# Side-chain replacements in an antibody Fv directed at a DUF2750 protein

The target was a DUF2750 domain-containing protein from Alteromonadales. Its site comprised a helical surface rich in charged residues, a neighbouring glycine-containing loop and a short stretch of strand.

Target sequence: MSLGSQISAFCKDVKKHQEVWLIEFEEDQFLEWIEEDGTRVLPIWSTESRVERTLQRLDQFGNGTPCGFTFDSFVEEWLPELKEAGIKLGPNWAGDNLTGTTLFPDELIGRIERC

Starting Fv: VH: EVQLQESGPSLVKPSQTLSLTCSVTGDSVDDDDWSWIRKFPGNKLEYMGYIEDSGSTYYHPSLKSRISITRDTSKNQYYLQLNSVTTEDTATYYCASHLLDVWGAGTTVTVSS VL: DIVLTQSPATLSVTPGDSVSLSCRASQSVYTKLHWYQQKSHESPRLLIKYISKLMSGIPSRFSGSGSGTDFTLSINSVETEDFGMYFCQQSFSLPLTFGGGTKLEIK

Modelled complex:
Amino acid sequence: MSLGSQISAFCKDVKKHQEVWLIEFEEDQFLEWIEEDGTRVLPIWSTESRVERTLQRLDQFGNGTPCGFTFDSFVEEWLPELKEAGIKLGPNWAGDNLTGTTLFPDELIGRIERC
Amino acid sequence: EVQLQESGPSLVKPSQTLSLTCSVTGDSVDDDDWSWIRKFPGNKLEYMGYIEDSGSTYYHPSLKSRISITRDTSKNQYYLQLNSVTTEDTATYYCASHLLDVWGAGTTVTVSS
Amino acid sequence: DIVLTQSPATLSVTPGDSVSLSCRASQSVYTKLHWYQQKSHESPRLLIKYISKLMSGIPSRFSGSGSGTDFTLSINSVETEDFGMYFCQQSFSLPLTFGGGTKLEIK
């Protein structure tokens, strides 16, 4: 999947479904990624199905399950803390090595508003 | 509410191609992932494969040489094509959402001379 | 492929009885084990996802338990509408696989 199509699909799905999905492990732990420069990234998905097909290809996250939020609750409850901590978002990452683009929260919100 | 309905032939001759259609209502076929499953006589269920909202596909390894799943966004349908069928392909075929929480009614296909 | 083995193949019970259906996986599927019901002339219906999470509209007499490789679907006080086939299904890895089913029938 191309990186542009990942963000485009995220935008379309959020406009339609108003949901954001994370991978949750037991004990309220969520998948995070650390970039080479130490930047924390929170991978997020626009549908439960995208999380499921991602997990089905990645046995290293064996006990991970989809955890969904309404888009509004994600914006109200998650985004302020992510912005304060300097955490980027990774929308609709996919593939055997879980690859994709990262965006700061305000960049992603701007992309959603324009689509 | 998402609804799925299979259509196609009930009888196919050996060596021919089985072609089935799933009509989707209540959602756009390019907005979700969609699967085909079949149930053999004797109640064995087999997951056949899926098509993603992007158009990318996954196929069960045992079927990979003869299966094709495609879609037509303008008709809001997706399709199963299974080539070179034998009597062992006699089954009830279901379309379903990828999460397998929404299923069609099923269509029984007999492969016989 | 991950093999799911269901037992028993058939359960014959009277309405009001309580039953347990077993599903064993050939390797760990973690919590990614789901249960379906299929009544005569109907399509499969998802009852429980992720071992124990009841789907909306499913009666509370249904419950699931287990972990890793050993899973159980329980029906407390079987009702006449519960007769039919029950399948477990794993979503841990592709290809997705189903168990061979347990038939719940009236005695």
């Amino acid at each position: 999947m191309s990186l542009g199509s990942q963000i485009s699909a995220f935008c379309k799905d959020v406009k339609k479904h108003q949901e954001v999905w994370l991978i949750e492990f037991e004990e309220d732990q969520f998948l995070e990624w650390i970039e080479e420069d130490g930047t924390r990234v929170l991978p997020i998905w626009s549908t439960e199905s995208r999380v499921e097909r991602t997990l089905q290809r990645l046995d290293q996250f064996g006990n991970g399950t989809p955890c969904g939020f309404t888009f509004d609750s994600f914006v109200e409850e998650w985004l302020p803390e992510l912005k304060e901590a300097g955490i980027k978002l990774g929308p609709n990452w996919a593939g055997d090595n879980l690859t994709g683009t990262t965006l700061f929260p305000d960049e992603l919100i701007g992309r959603i508003e324009r689509c | 509410e998402v609804q799925l309905q299979e259509s196609g032939p009930s009888l196919v001759k050996p060596s021919q191609t089985l072609s089935l259609t799933c009509s989707v209502t209540g959602d756009s076929v390019d907005d979700d992932d969609w699967s085909w499953i079949r149930k053999f006589p004797g109640n064995k269920l087999e997951y056949m494969g899926y098509i993603e909202d992007s158009g990318s596909t996954y196929y069960h390894p045992s079927l990979k040489s003869r299966i094709s799943i495609t879609r037509d966004t303008s008709k809001n349908q997706y399709y199963l094509q299974l080539n070179s069928v034998t009597t062992e392909d006699t089954a009830t075929y279901y379309c379903a959402s990828h999460l397998l929480d929404v299923w069609g009614a099923g269509t029984t296909v007999t492969v016989s001379s | 492929d991950i093999v799911l083995t269901q037992s028993p193949a058939t359960l014959s019970v009277t309405p009001g009885d309580s039953v347990s259906l077993s599903c064993r996986a050939s390797q760990s599927v973690y919590t990614k084990l789901h249960w379906y019901q299929q009544k005569s002339h109907e399509s499969p219906r998802l009852l429980i996802k992720y071992i124990s999470k009841l789907m909306s509209g499913i009666p509370s007499r249904f419950s699931g338990s287990g972990s890793g490789t050993d899973f159980t679907l329980s029906i407390n006080s079987v009702e006449t509408e519960d007769f039919g086939m029950y399948f477990c299904q794993q979503s841990f890895s592709l290809p997705l696989t189903f168990g061979g089913g347990t038939k719940l029938e009236i005695k």

Binder residues carry the prefix H: (heavy) or L: (light) and are numbered sequentially along each chain; target residues have no prefix. All structures and binding effects were computed, and none was tested experimentally. Each candidate was compared with the parent sequence, the best design at that point.

## 1. H:H98F

Against the parent sequence, H:H98F won on predicted binding and was retained. In CDR-H3, histidine had hydrogen-bonded to Q56, whereas phenylalanine lay against S49, E52 and R53. Covering this helical face apparently outweighed losing that bond and another between H:D33 and S49.

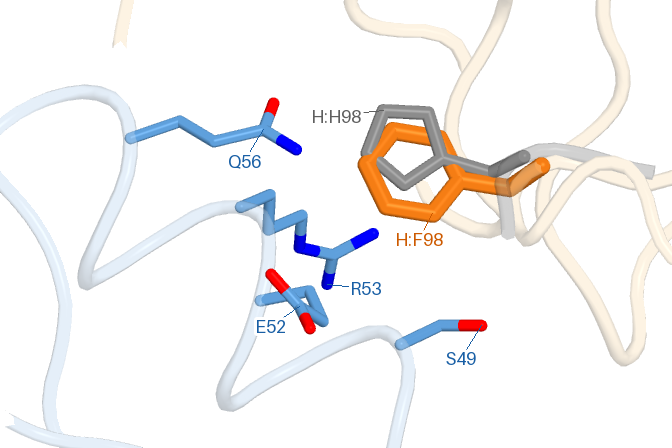
H:H98F beside S49, E52, R53 and Q56, with the old side chain gray, the new one orange and target residues blue. Dashes in these pictures mark polar contacts in a single prediction; a bond that most other predictions lack is treated as absent in the text.

## 2. H:L99Q

When H:L99Q was introduced, the modelled complex was about as tight, and leucine stayed. Its CDR-H3 packing against E48, S49 and E52 gave way to hydrogen bonds with both glutamates. E52 also gained a salt bridge to L:K49 but lost contact with H:F98, suggesting an even exchange of packing for polar bonds.

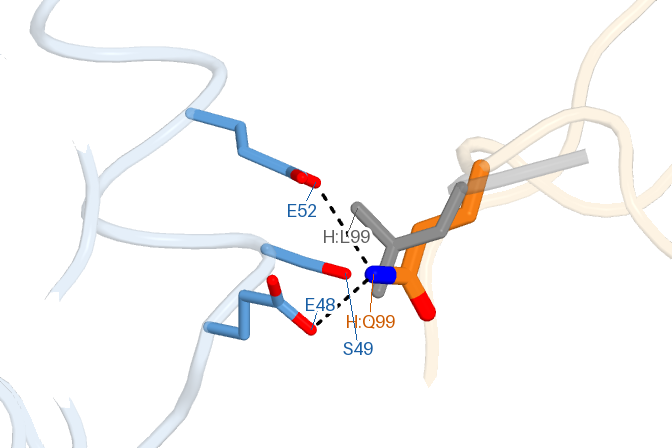
H:L99Q beside E48, S49 and E52.

## 3. L:L94I

The L:L94I replacement was predicted to be affinity-neutral and was not kept. Leucine in CDR-L3 had rested on Q56, which isoleucine only grazed, so this contact probably contributed little.

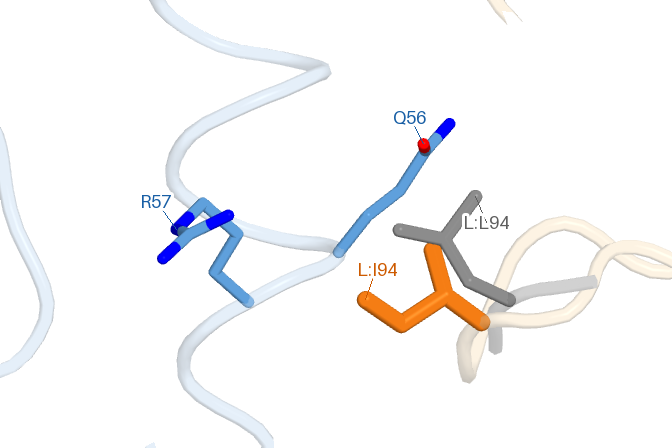
L:L94I with Q56 and R57.

## 4. L:Y30N

Relative to the parent sequence, L:Y30N lost on computed binding and was discarded. The CDR-L1 tyrosine had covered G62 and N63; asparagine reached only N63, and L:L94 slipped off Q56. Glycine leaves the backbone exposed, which may explain the preference for a broad ring.

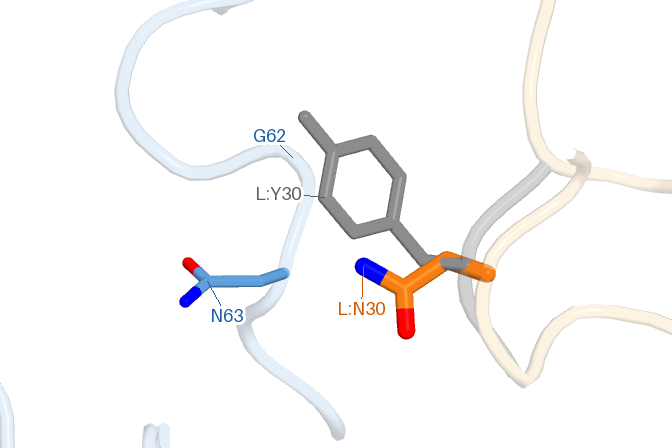
L:Y30N beside G62 and N63.

## 5. H:Y50R and L:Y50V

With H:Y50R and L:Y50V, the predicted complex was far weaker, and both tyrosines stayed. In CDR-H2, arginine exchanged a hydrogen bond to R57 for one to Q56. In CDR-L2, tyrosine had bonded to E52 and rested on T65 and P66, whereas valine made no persistent contact. The L:K49 salt bridge to E48 also disappeared. The light-chain losses offered a plausible cause, although neither replacement was tested alone.

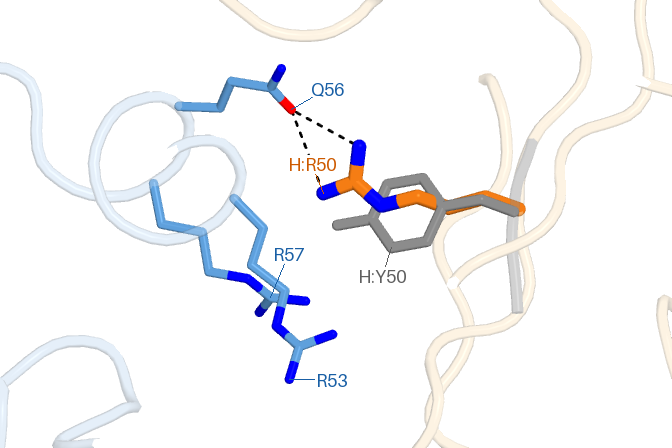
H:Y50R with R53, Q56 and R57.

## 6. H:F98L and L:Y50V

The pairing of H:F98L with L:Y50V sharply reduced predicted affinity and was dropped. It removed the rings that had covered the helix around E52 and the strand at T65 and P66. The candidate could not be placed reliably on the target, leaving its new contacts unknown.

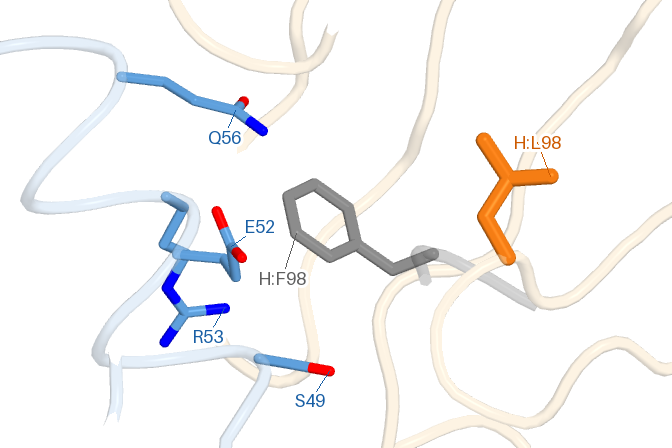
H:F98L, superimposed on the earlier design's pose, with S49, E52, R53 and Q56.

## 7. L:K32R and L:S91A

Together, L:K32R and L:S91A beat the parent sequence on predicted binding, and both were carried forward. Arginine in CDR-L1 kept lysine's hydrogen bonds to the G62 and G64 backbone, while also packing against L55 and bonding to its backbone. Position L:91 only brushed E52 and Q56, before and after. Nearby, L:T31 met N63, while L:F92 left G62 and L:L94 left Q56. Arginine's broader hydrogen-bonding group may have helped, but its effect was not isolated.

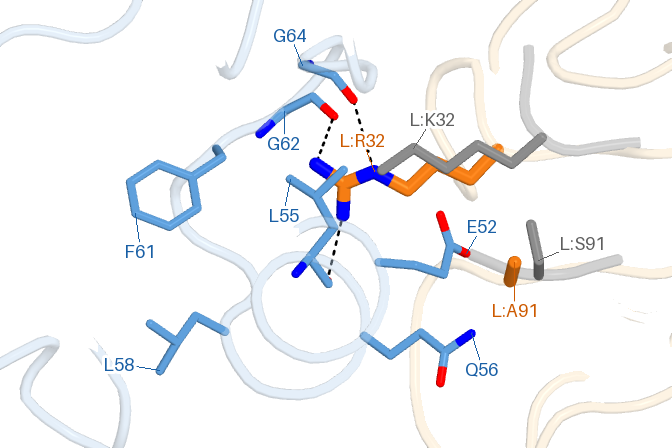
L:K32R and L:S91A with E52, L55, Q56, G62 and G64.

## 8. L:R32L and L:F92K

Once L:R32L and L:F92K were introduced, the modelled complex was much weaker, and neither was kept. Leucine still touched L55 but could not supply arginine's hydrogen bonds. Lysine replaced ring packing on D59 with a salt bridge and bonded to the L55 backbone. Although L:T31 and L:Y50 gained contacts, H:F98, L:Y30 and L:L96 lost some. The additions apparently could not offset the losses, including arginine's hold on the loop.

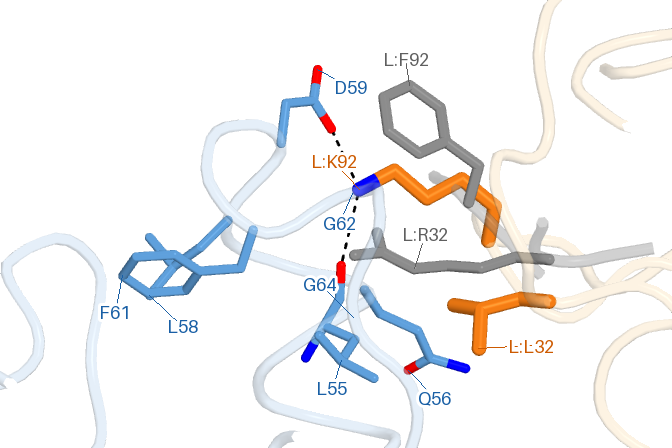
L:R32L and L:F92K with L55, D59, G62 and G64.

## 9. L:V29I and L:T31N

The combination of L:V29I and L:T31N was computed to enhance affinity and became the parent sequence. Threonine had simply packed against N63; asparagine added hydrogen bonds involving its own backbone and that of N63. Position L:29 made no lasting target contact in either form. The new bonds were the likelier explanation, though isoleucine could have helped shape CDR-L1.

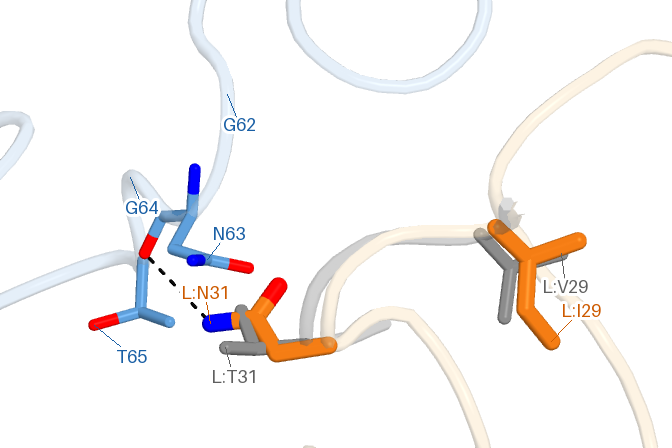
L:T31N and L:V29I with G62, N63, G64 and T65.

## 10. H:F98Q and L:N31K

Against the parent sequence, H:F98Q with L:N31K lost on expected binding and was set aside. Glutamine traded the ring's helical packing for a hydrogen bond to Q56, much like the original histidine, and H:D33 stopped packing against R53. Lysine still touched N63 but no longer bonded to it. Either replacement could have been responsible.

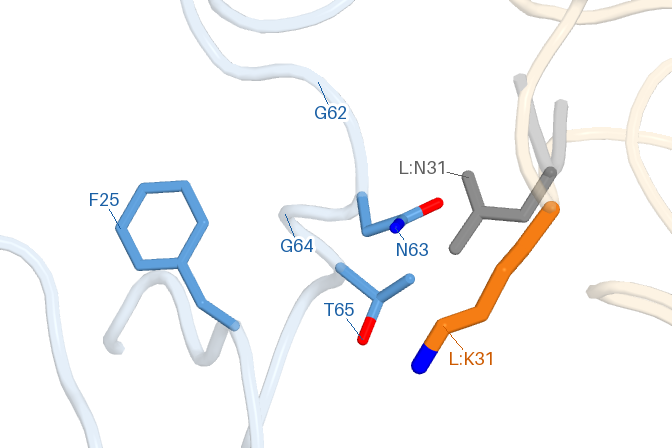
L:N31K with F25, G62, N63, G64 and T65.

## 11. L:Y50D and L:L96G

Introducing L:Y50D and L:L96G weakened the predicted complex, so neither was adopted. Aspartate lost the bond to E52 and scarcely reached T65 and P66, while glycine gave up leucine's contact with Q56. H:Y50 and H:E52 also released R57, and H:F98 left S49. New polar contacts from H:D33, L:R32 and L:L94 seemingly failed to compensate.

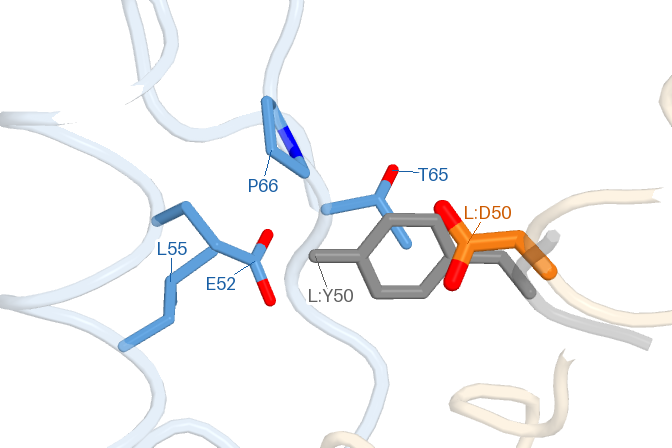
L:Y50D with E52, L55, T65 and P66.

## 12. H:F98R and H:L99R

The candidate carrying H:F98R and H:L99R had greatly reduced predicted affinity and was rejected. H:R98 bonded to Q56, but kept only R53 of the ring's packing partners, bringing like charges together. H:R99 preserved packing against E48 and E52 and bonded to S49. Repulsion may have contributed, along with contacts lost elsewhere at K16, R53 and R57.

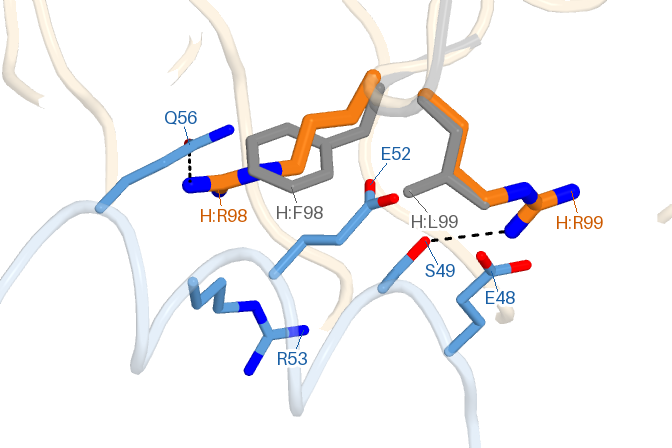
H:F98R and H:L99R with E48, S49, E52, R53 and Q56.

## 13. L:F92Y

L:F92Y roughly tied with the parent sequence on predicted binding, and phenylalanine remained. Both rings rested against D59, and the added hydroxyl found no evident partner.

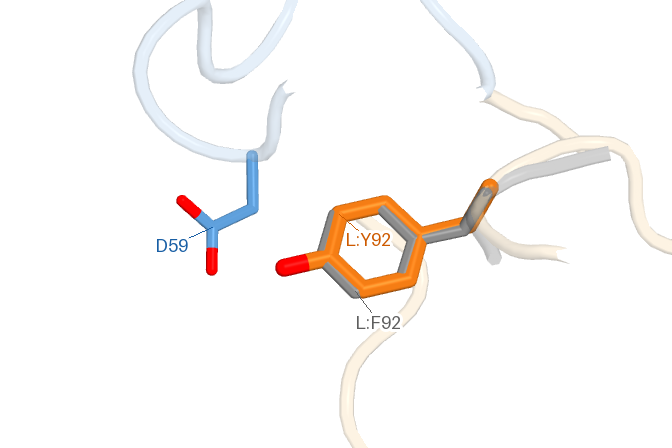
L:F92Y beside D59.

## 14. H:D30E

With H:D30E, modelled binding was essentially unchanged, and aspartate stayed. This CDR-H1 position only skimmed K12, even with the longer side chain.

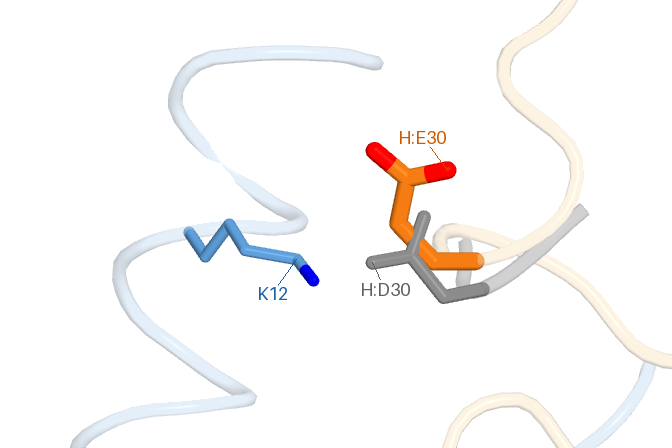
H:D30E beside K12.

## 15. H:D30Y and H:Y50F

Combining H:D30Y and H:Y50F was predicted to be affinity-neutral, and the parent sequence stood. Like aspartate, H:Y30 hardly reached K12. H:F50 lacked the hydroxyl that had bonded to R57 and merely grazed R53, while the H:E52 salt bridge to R57 also vanished. These R57 contacts therefore appeared dispensable.

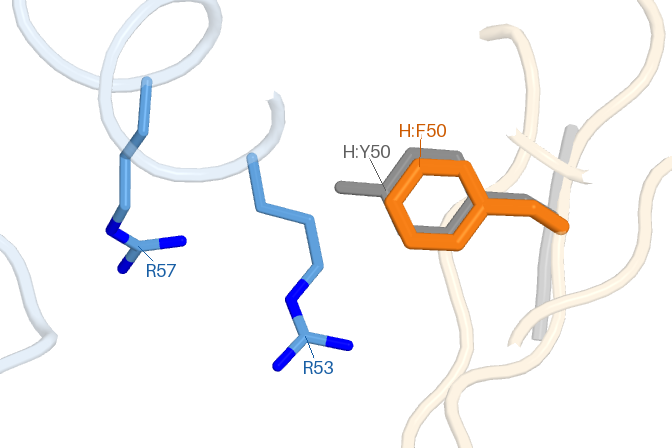
H:Y50F with R53 and R57.

## The final design and the target's preferences

The best design was candidate 9, which combined H:H98F, L:V29I, L:T31N, L:K32R and L:S91A. It was predicted to bind far better than the starting Fv, with a confidently modelled interface.

Final Fv: VH: EVQLQESGPSLVKPSQTLSLTCSVTGDSVDDDDWSWIRKFPGNKLEYMGYIEDSGSTYYHPSLKSRISITRDTSKNQYYLQLNSVTTEDTATYYCASFLLDVWGAGTTVTVSS VL: DIVLTQSPATLSVTPGDSVSLSCRASQSIYNRLHWYQQKSHESPRLLIKYISKLMSGIPSRFSGSGSGTDFTLSINSVETEDFGMYFCQQAFSLPLTFGGGTKLEIK

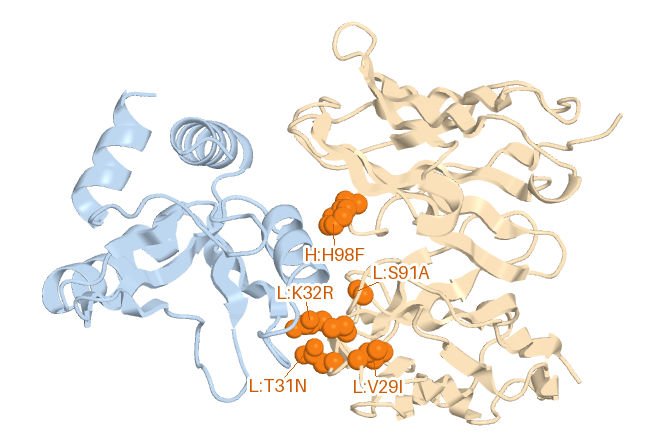
The final complex, with the target pale blue, the binder pale orange and side chains differing from the start as orange spheres.

The predictions favored aromatic rings at H:98 against the helix, at L:30 over G62 and N63, and probably at L:50 beside E52, T65 and P66. They also favored side chains that hydrogen-bond to the loop backbone, namely asparagine at L:31 and arginine at L:32, although both arrived in paired replacements. Acidic residues at H:27, H:31, H:33, H:52 and H:53 complemented the basic patch of K12, K16, R50, R53 and R57, and L:K49 paired with E48, but none of these was varied.

Positions H:30, H:99, L:92 and L:94 each tolerated some change, as did H:50 when it kept a ring. The predictions argued against replacing the principal rings with smaller side chains, removing hydrogen-bond donors facing the loop, or placing positive charge beside R53.